Researcher: The target is the Rap1a immunity protein domain-containing protein from Massilia horti, and the binder is a nanobody. Numbering runs sequentially along each chain as shown.
Target sequence: MIFGLLVVVGGYAAGAGKTILFPPQLSSTDFVRQWRGAPGFPADWPPRVQGDKAYAEGYLAAVVDLTQGTKWCSPAQMEPGERDDRVIYAVEKSPTNTNAAKALLDQYVARFPCQ
Starting nanobody: QVQLVESGGGLVQPGGSLRLSCAASGFTLSDYSMGWYRQAPGKQRELVARFYRSGSTYYADSVKGRFTISGDNAKNTVYLQMNSLKPEDTAVYYCNAKRYDDDDFSSSDDYWGQGTQVTVSS

Backbone model:
Amino acid sequence: MIFGLLVVVGGYAAGAGKTILFPPQLSSTDFVRQWRGAPGFPADWPPRVQGDKAYAEGYLAAVVDLTQGTKWCSPAQMEPGERDDRVIYAVEKSPTNTNAAKALLDQYVARFPCQ
Amino acid sequence: QVQLVESGGGLVQPGGSLRLSCAASGFTLSDYSMGWYRQAPGKQRELVARFYRSGSTYYADSVKGRFTISGDNAKNTVYLQMNSLKPEDTAVYYCNAKRYDDDDFSSSDDYWGQGTQVTVSS
Repeated sequence: MIFGLLVVVGGYAAGAGKTILFPPQLSSTDFVRQWRGAPGFPADWPPRVQGDKAYAEGYLAAVVDLTQGTKWCSPAQMEPGERDDRVIYAVEKSPTNTNAAKALLDQYVARFPCQ
Repeated sequence: QVQLVESGGGLVQPGGSLRLSCAASGFTLSDYSMGWYRQAPGKQRELVARFYRSGSTYYADSVKGRFTISGDNAKNTVYLQMNSLKPEDTAVYYCNAKRYDDDDFSSSDDYWGQGTQVTVSS
């Protein structure tokens, strides 16, 4: 019989009775907010908002790099910009706020299955 | 009914700048992916810049850092700011509005303007 020790990894304290994951998870609601930025077009945004957009772009790129070709397949007839736009729109319309990477992956899998 | 009208084309010297405008009517800009395409004589039409509904942008490698897509929702107008223009930028520039069905990849509404000529010549 193997005795397991429960180890909380990536957490840090934020007050009595709370566990904070380390590093902090990005929520799907926060991802969409960072991706959309501010009213108007990106060239007109404050630098902080442009930085948030760049972070969200890198976040998506990592999810795509890890999962494309194994968990889902990019459609040959659709440019990557449209592919990603469809996924992000679907995450935004979802009523559930969850981990951003999970929400994105679930939508890529649902919309662009391999074969 | 959707209509797109481009303006702002013309003749400019190399290194110069132009701003193209695409006035849209019959829809709200935020519902569509808005793009600028160009077609030089004897060449296929190519995507130059696109602004997606989700807020991301695309630029062709040949124009990155020189061209900027932008817009004004109050005027229902999309712009293409073109800086550091080169002779190879000479083309007819077309505004495009695309709306796609989230559930049907083969279905989309795709609208084009009449085009505006840009000529970069010394």
How does this starting design sit?

Modeller: It leans on the target mostly with CDR2 and CDR3. In CDR2, Phe51 rests on the target's Phe41 and Pro42. Tyr52 hydrogen-bonds to Glu79 and covers Gly81, Glu82 and Asp85. Arg53 forms a salt bridge with Asp85 and touches Tyr89, while its backbone bonds to Arg36 and Asp85. Ser54 bonds to Trp35 and Asp85. In CDR3, Lys98 pairs with Glu82, Tyr100 lies over Glu82, Asp85 and Arg86, Asp102 meets Tyr89, and Phe105 reaches Met78, Arg111 and Phe112. So the binder faces an acidic stretch (Glu79, Glu82, Asp85) with arginines and aromatic residues around it.

Researcher: How firm is all this?

Modeller: The structures are models, and whether each change helps or hurts binding is also a computed forecast that no experiment has checked. Each trial is compared with the baseline, the best design so far, and its swaps are kept only if it ranks higher.

Researcher: The first trial makes two CDR3 swaps: aspartate 102 to leucine and phenylalanine 105 to leucine. What happens?

Modeller: The pair ranks about level with the baseline, which stays. Leu102 still touches Tyr89 and adds Arg86. Leu105 also meets Arg86 but gives up Met78, Arg111 and Phe112. Elsewhere, Tyr37 gains a hydrogen bond to Glu79, while Arg53 loses its backbone bonds to Arg36 and Asp85. Gains and losses plausibly cancel.

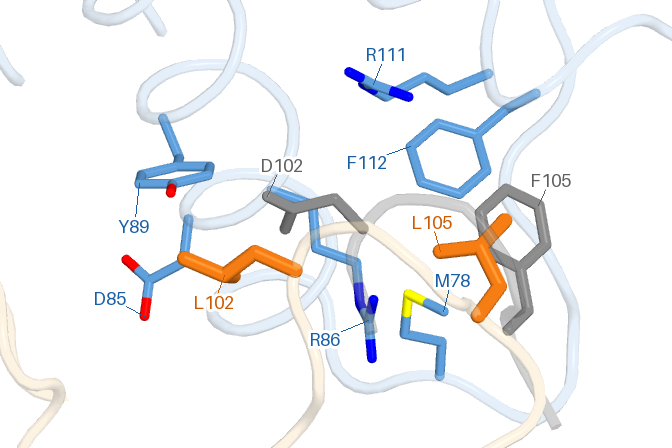
Aspartate 102 to leucine and phenylalanine 105 to leucine, with the old side chains in gray, the new ones in orange and target residues including Arg86, Tyr89 and Arg111 in blue. Dashes in these pictures mark polar contacts in a single prediction; only those that persist from model to model count as bonds in the text.

Researcher: Next, in CDR2, arginine 50 to tyrosine and tyrosine 52 to arginine.

Modeller: That is predicted to destabilize the complex strongly, so neither swap is kept. Arg50 only grazes Glu79 in the baseline, but Tyr52 bonds to Glu79 and covers Gly81, Glu82 and Asp85. The model finds no reliable placement for the new pair, so there are no new contacts to read. An arginine among acids sounds attractive, yet it lacks tyrosine's aromatic ring, which may matter more here.

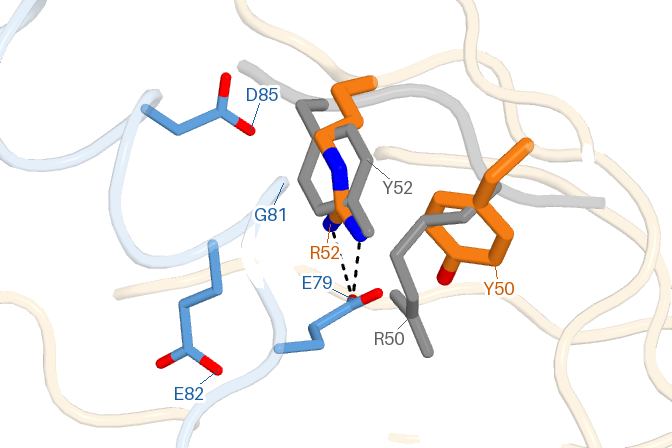
Tyrosine 52 to arginine and arginine 50 to tyrosine, near Glu79, Gly81, Glu82 and Asp85.

Researcher: In CDR3, tyrosine 100 to aspartate with aspartate 102 to asparagine?

Modeller: This trial ranks lower, and the baseline holds. Tyr100 had covered Glu82, Asp85 and Arg86; Asp100 instead sits near Asp85, negative beside negative. Asn102 keeps only a faint touch on Tyr89, and Lys98 loses its salt bridge with Glu82. The likely problem is charge repulsion at position 100, though the two swaps can't be separated.

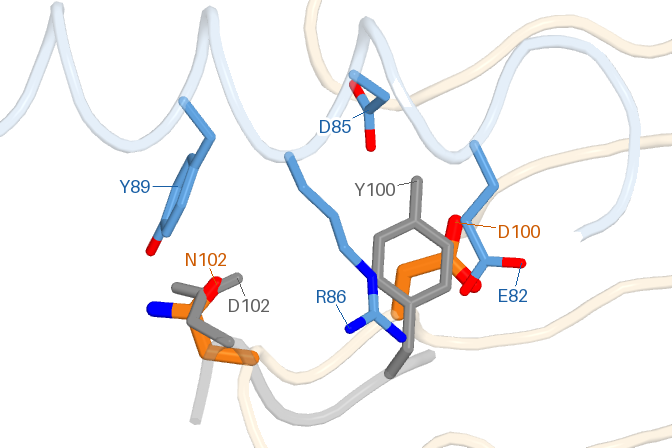
Tyrosine 100 to aspartate and aspartate 102 to asparagine, near Glu82, Asp85, Arg86 and Tyr89.

Researcher: Then tyrosine 52 to glutamate, in CDR2, and aspartate 102 to serine, in CDR3.

Modeller: Together they are expected to hurt binding, and the baseline is unchanged. The model is unsure where either new side chain goes. What is known is the old setting: Tyr52 sits among Glu79, Glu82 and Asp85, so a glutamate there would probably be repelled. Serine 102 replaces an aspartate that rested on Tyr89, and its share of the loss is unclear.

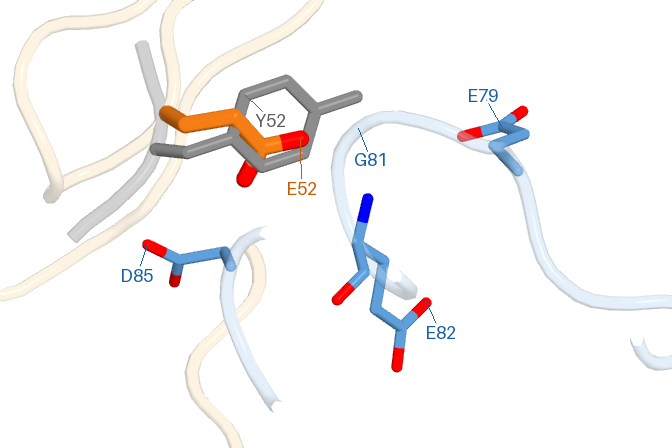
Tyrosine 52 to glutamate, near Glu79, Gly81, Glu82 and Asp85.

Researcher: What about two neighbors in CDR2, arginine 53 to tyrosine and glycine 55 to tryptophan?

Modeller: The complex is predicted to be less stable, so both are dropped. Arg53 had a salt bridge with Asp85 and contact with Tyr89; Gly55 offered a backbone bond to Lys53 of the target. The new arrangement isn't modelled dependably. Tyrosine can't replace arginine's positive charge opposite Asp85, which may be part of the cost.

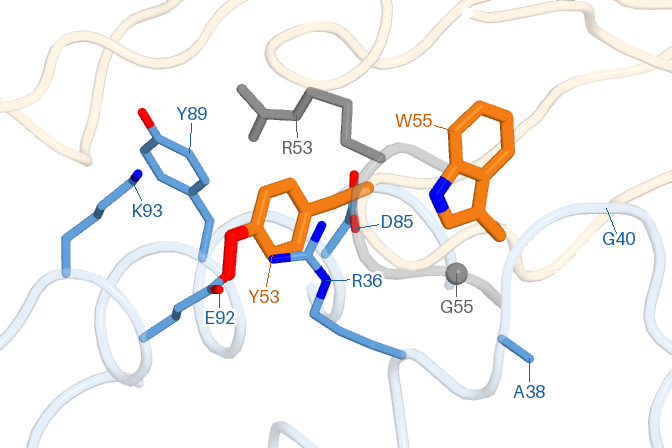
Arginine 53 to tyrosine and glycine 55 to tryptophan, near Arg36, Asp85, Tyr89 and Lys93.

Researcher: Now tyrosine 52 to arginine again, this time beside arginine 53 to valine.

Modeller: It ranks far lower, and the baseline remains. Both residues are central to the CDR2 contact: Tyr52 on Glu79, Gly81, Glu82 and Asp85, Arg53 on Asp85 and Tyr89. No trustworthy pose comes out for the replacements. Valine is uncharged, so the salt bridge to Asp85 can't form, and that probably contributes.

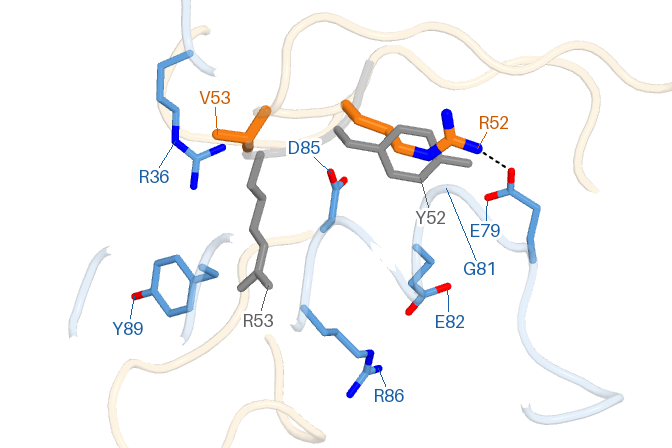
Tyrosine 52 to arginine and arginine 53 to valine, near Glu79, Glu82, Asp85 and Tyr89.

Researcher: Back in CDR3: aspartate 102 to serine and phenylalanine 105 to aspartate.

Modeller: The pair is expected to weaken binding, so the baseline stands. Ser102 stays on Tyr89 and even gains a backbone hydrogen bond to Arg111. Asp105 forms a salt bridge with Arg86 but leaves Met78, Arg111 and Phe112. The new charge pair perhaps doesn't repay the loss of a large aromatic side chain.

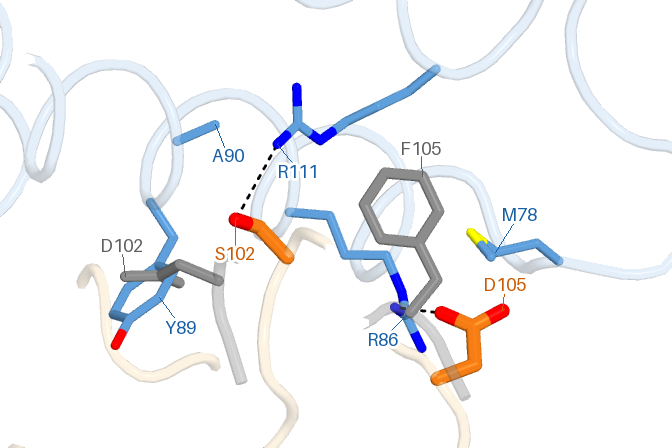
Phenylalanine 105 to aspartate and aspartate 102 to serine, near Met78, Arg86, Tyr89 and Arg111, with the old binder laid onto the new pose.

Researcher: And glycine 55 to arginine with serine 56 to glutamine, both in CDR2?

Modeller: There is no real change in rank, and the baseline is kept. Arg55 gains a bond to the backbone of Ala38 and touches Trp45, while still making the backbone bond to Lys53. It also lies near Arg36, another positive charge, which could offset the gains. Gln56 rests on Trp35 just as serine did. Meanwhile Tyr100 loses its contact with Asp85.

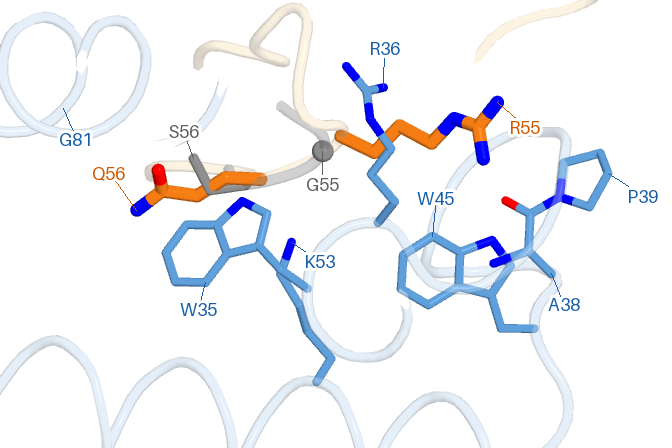
Glycine 55 to arginine and serine 56 to glutamine, near Trp35, Arg36, Ala38, Trp45 and Lys53.

Researcher: Tyrosine 52 to leucine, then, with aspartate 102 to histidine.

Modeller: This one ranks lower than the baseline, which carries on. Leu52 touches only Gly81; the bond to Glu79 and the contacts with Glu82 and Asp85 are gone. His102 holds on to Tyr89 and adds a backbone bond to Arg111. Arg53 also loses its backbone bonds and its contact with Tyr89. Leucine has no polar group to bond with Glu79, a plausible part of the loss.

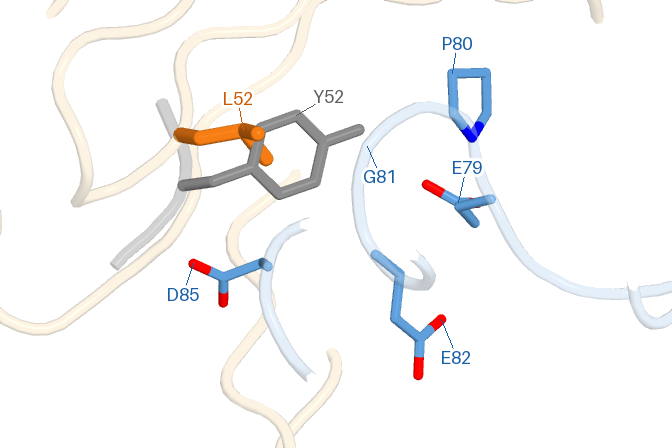
Tyrosine 52 to leucine, near Glu79, Pro80, Gly81, Glu82 and Asp85.

Researcher: Next, arginine 53 to tyrosine in CDR2 and tyrosine 100 to glycine in CDR3.

Modeller: The prediction is a less stable complex, and neither swap is adopted. Tyr53 keeps the backbone bond to Arg36 and the contact with Tyr89 but has no salt bridge with Asp85. Gly100 no longer holds on to the target at all, where tyrosine had covered Glu82, Asp85 and Arg86. New contacts from Tyr37, Tyr52 and Tyr58 don't appear to compensate. Lost charge and lost bulk may both count.

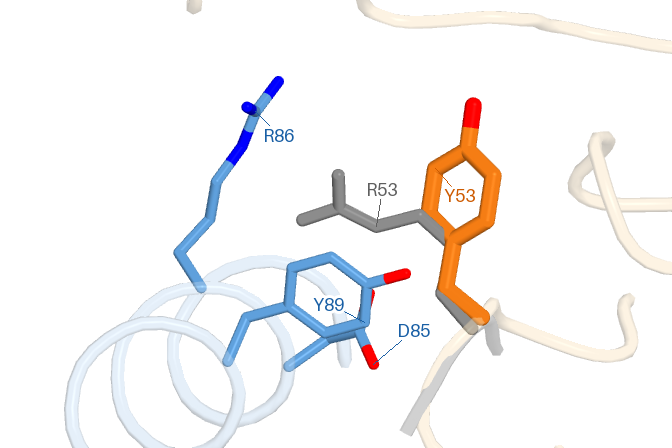
Arginine 53 to tyrosine, near Asp85, Arg86 and Tyr89.

Researcher: What does arginine 53 to glutamine do alongside aspartate 102 to glutamate?

Modeller: It is expected to hurt, leaving the baseline in place. Gln53 retains only the backbone bond to Arg36. Glu102 does well by its contacts: a hydrogen bond to Tyr89 and a salt bridge with Lys93. Even so, the pair falls short, perhaps because neutral glutamine can't pair with Asp85.

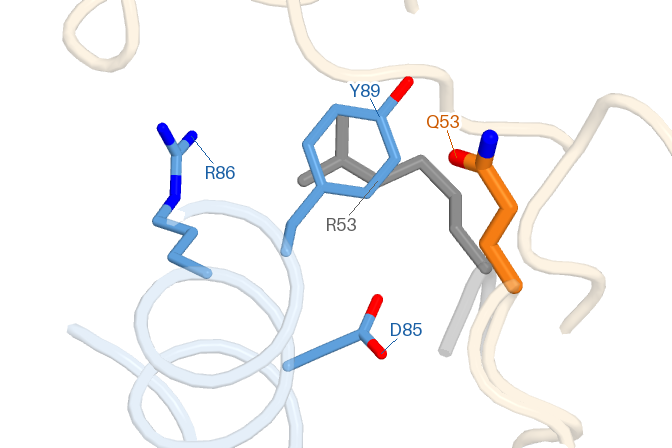
Arginine 53 to glutamine, near Asp85, Arg86 and Tyr89.

Researcher: Now two CDR3 positions with no lasting contact to the target: arginine 99 to glutamate and serine 106 to glycine.

Modeller: This trial ranks higher, and both swaps enter the new baseline. Neither new residue touches the target. Around them, Tyr37 bonds to Glu79, Leu47 rests on Glu79, and Tyr52 now bonds to the backbone of Pro80. Against that, Lys98 loses its salt bridge with Glu82 and Tyr100 its contact with Asp85. The contacts don't clearly explain the gain, nor say which swap matters.

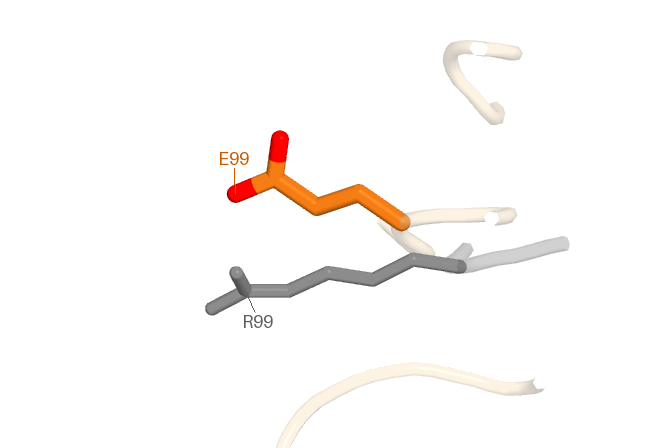
Arginine 99 to glutamate, with no target residue close enough to be drawn.

Researcher: On that baseline, tyrosine 100 to proline and serine 107 to threonine, both in CDR3.

Modeller: They are predicted to destabilize the complex by a wide margin, so the baseline doesn't move. Tyr100 had lain against Glu82 and Arg86; Pro100 only brushes Asp85. Thr107 drops the slight touch serine had on Arg86. Proline is smaller and not aromatic, so it probably covers this patch poorly.

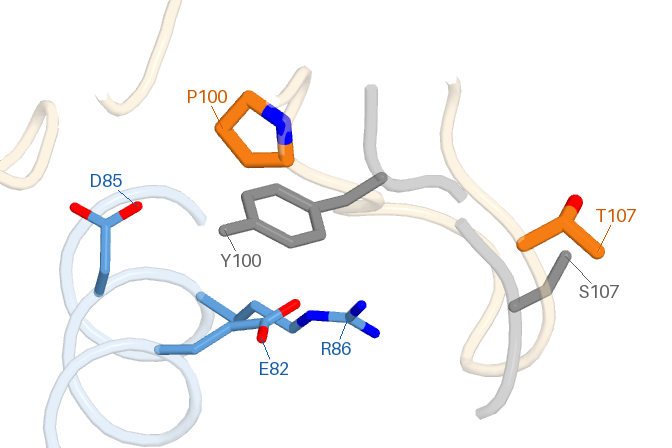
Tyrosine 100 to proline and serine 107 to threonine, near Glu82, Asp85 and Arg86.

Researcher: Arginine 53 to aspartate, with tyrosine 100 to lysine?

Modeller: Far lower in rank, and rejected. Asp53 keeps the backbone bond to Arg36 but puts a negative charge near Asp85, where there had been a salt bridge. Lys100 finds no stable partner, despite the acids nearby. Repulsion at position 53 is a likely contributor, with the loss of Tyr100's contacts alongside it.

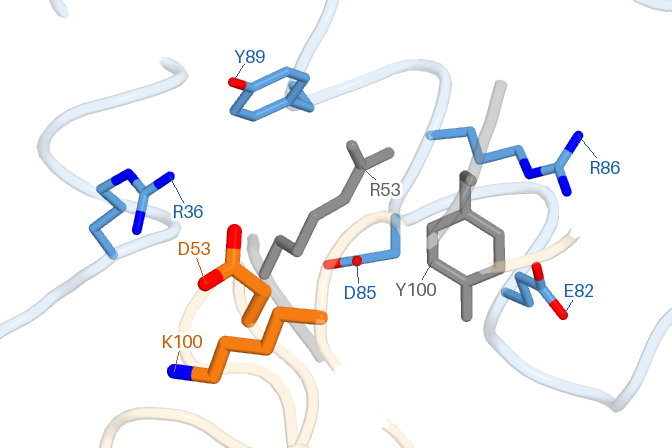
Arginine 53 to aspartate and tyrosine 100 to lysine, near Arg36, Glu82, Asp85 and Arg86.

Researcher: Then tyrosine 52 to valine and serine 107 to glycine.

Modeller: Binding is expected to suffer badly, and the baseline survives. In it, Tyr52 bonds to the backbone of Pro80 and covers Pro80, Gly81, Glu82 and Asp85, whereas Ser107 hardly meets Arg86. The model can't place the variant with confidence. Valine is small and can't hydrogen-bond through its side chain, which may be why it fails to stand in for tyrosine.

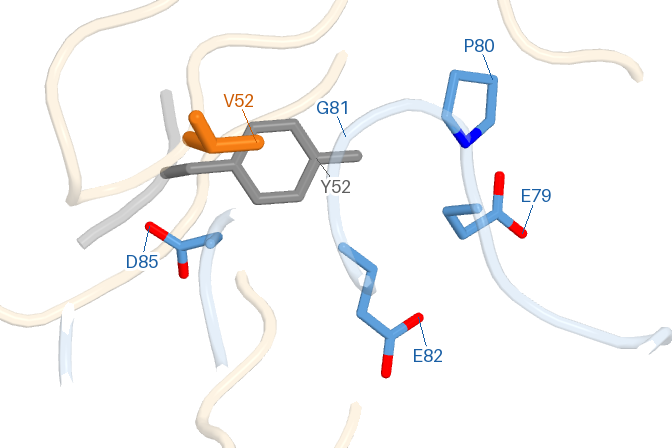
Tyrosine 52 to valine, near Glu79, Pro80, Gly81, Glu82 and Asp85.

Researcher: Serine 56 to alanine, in CDR2, and aspartate 102 to tryptophan, in CDR3?

Modeller: The result is about even, so the baseline is retained. Ala56 still rests on Trp35. Trp102 makes fuller contact with Tyr89, Ala90 and Arg111 than aspartate, which met its neighbors only lightly. But Asp101 loses its backbone bond to Arg86, which might balance the added aromatic surface.

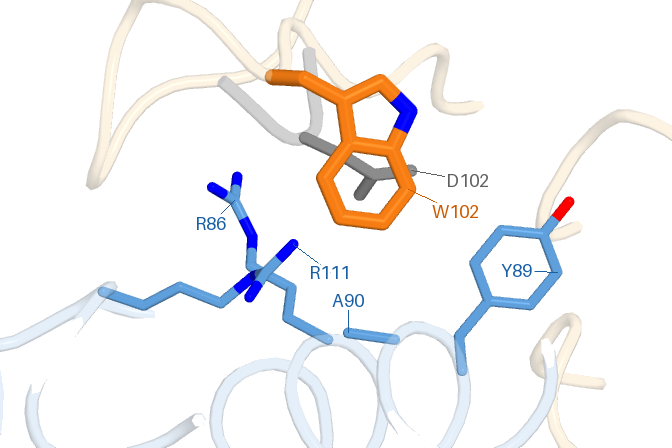
Aspartate 102 to tryptophan, near Arg86, Tyr89, Ala90 and Arg111.

Researcher: Tyrosine 58 to lysine, at the end of CDR2, joined by tyrosine 100 to glycine.

Modeller: A steep drop in rank, and no change to the baseline. Tyr58 had rested on Pro80, and Tyr100 on Glu82 and Arg86. The variant's pose is too uncertain to read. Glycine has no side chain to cover that CDR3 patch, so lost surface is a reasonable guess, but the lysine's part remains open.

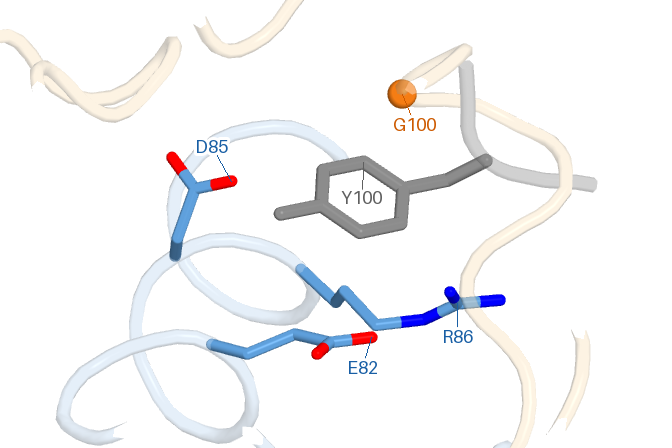
Tyrosine 100 to glycine, near Glu82, Asp85 and Arg86, with the variant laid onto the earlier design's pose.

Researcher: And serine 54 to aspartate in CDR2 with serine 107 to aspartate in CDR3?

Modeller: Much less stable, by the prediction, so both are discarded. Ser54 bonds to Trp35 and Asp85 and touches Ile88; Ser107 has only a weak contact with Arg86. The variant's own contacts can't be trusted. Still, an aspartate at 54 would bring negative charge toward Asp85, a probable source of trouble.

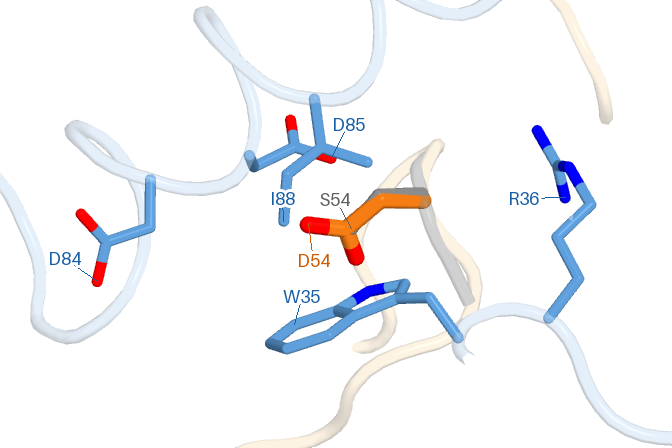
Serine 54 to aspartate, near Trp35, Arg36, Asp85 and Ile88, with the variant laid onto the earlier design's pose.

Researcher: Now tyrosine 32 to glycine, in CDR1, and aspartate 109 to threonine, late in CDR3. Neither original residue holds the target.

Modeller: This pair ranks far higher and becomes the baseline. The new residues don't touch the target either. Arg19 and Thr68 now reach Phe41, and Ser56 gains a hydrogen bond to Trp35; Tyr52 loses Pro80, and Arg53 and Ser54 each lose a backbone bond. Such modest shifts don't account for so large a gain, and the swaps aren't tested apart.

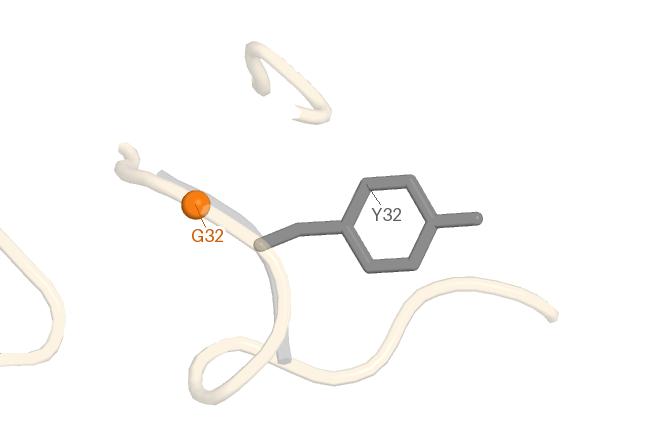
Tyrosine 32 to glycine, with no target residue close enough to be drawn.

Researcher: So which design ends up best?

Modeller: This last one, carrying arginine 99 to glutamate, serine 106 to glycine, tyrosine 32 to glycine and aspartate 109 to threonine. It ranks far above the start, and its interface is modelled with confidence.
Final design: QVQLVESGGGLVQPGGSLRLSCAASGFTLSDGSMGWYRQAPGKQRELVARFYRSGSTYYADSVKGRFTISGDNAKNTVYLQMNSLKPEDTAVYYCNAKEYDDDDFGSSTDYWGQGTQVTVSS

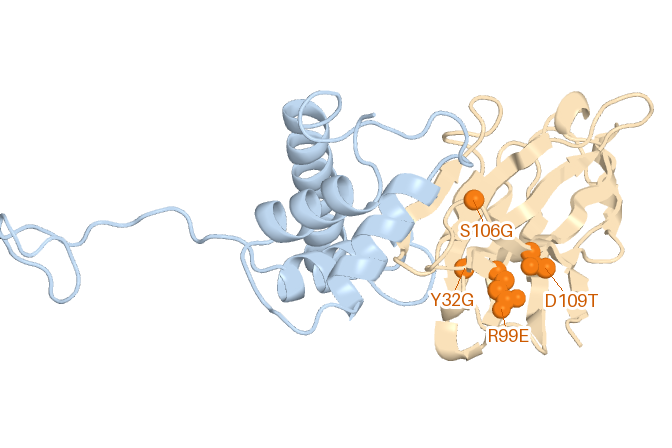
The whole final complex, with the target in pale blue, the binder in pale orange and the side chains that differ from the start as orange spheres.

Researcher: What does this target want from a binder?

Modeller: The predictions favor keeping tyrosine at 52, where it bonds to the backbone of Pro80 and covers Gly81, Glu82 and Asp85. Arginine, glutamate, leucine and valine all sit in lower-ranked pairs. They favor arginine at 53, facing Asp85; tyrosine, valine, glutamine and aspartate all accompany losses. Position 100 seems to want tyrosine against Glu82 and Arg86, since aspartate, glycine, proline and lysine all come with drops. Because every one of these swaps has a partner, the blame is shared, but the pattern repeats.

Researcher: And the more forgiving positions?

Modeller: Position 56 accepts glutamine or alanine on Trp35 without a clear change. Position 102 takes leucine or tryptophan in level pairs, while its polar replacements appear only in losing ones, whose partners may be to blame. At 105, leucine appears in a level pair and aspartate in a worse one, which hints at a greasy side chain. What to avoid is extra negative charge near Asp85, and the assumption that any positive charge beside the acids will do: arginine at 52 and lysine at 100 both appear in trials that rank far lower. Finally, positions away from the contact deserve attention, because both predicted improvements come from there, for reasons the contacts don't reveal.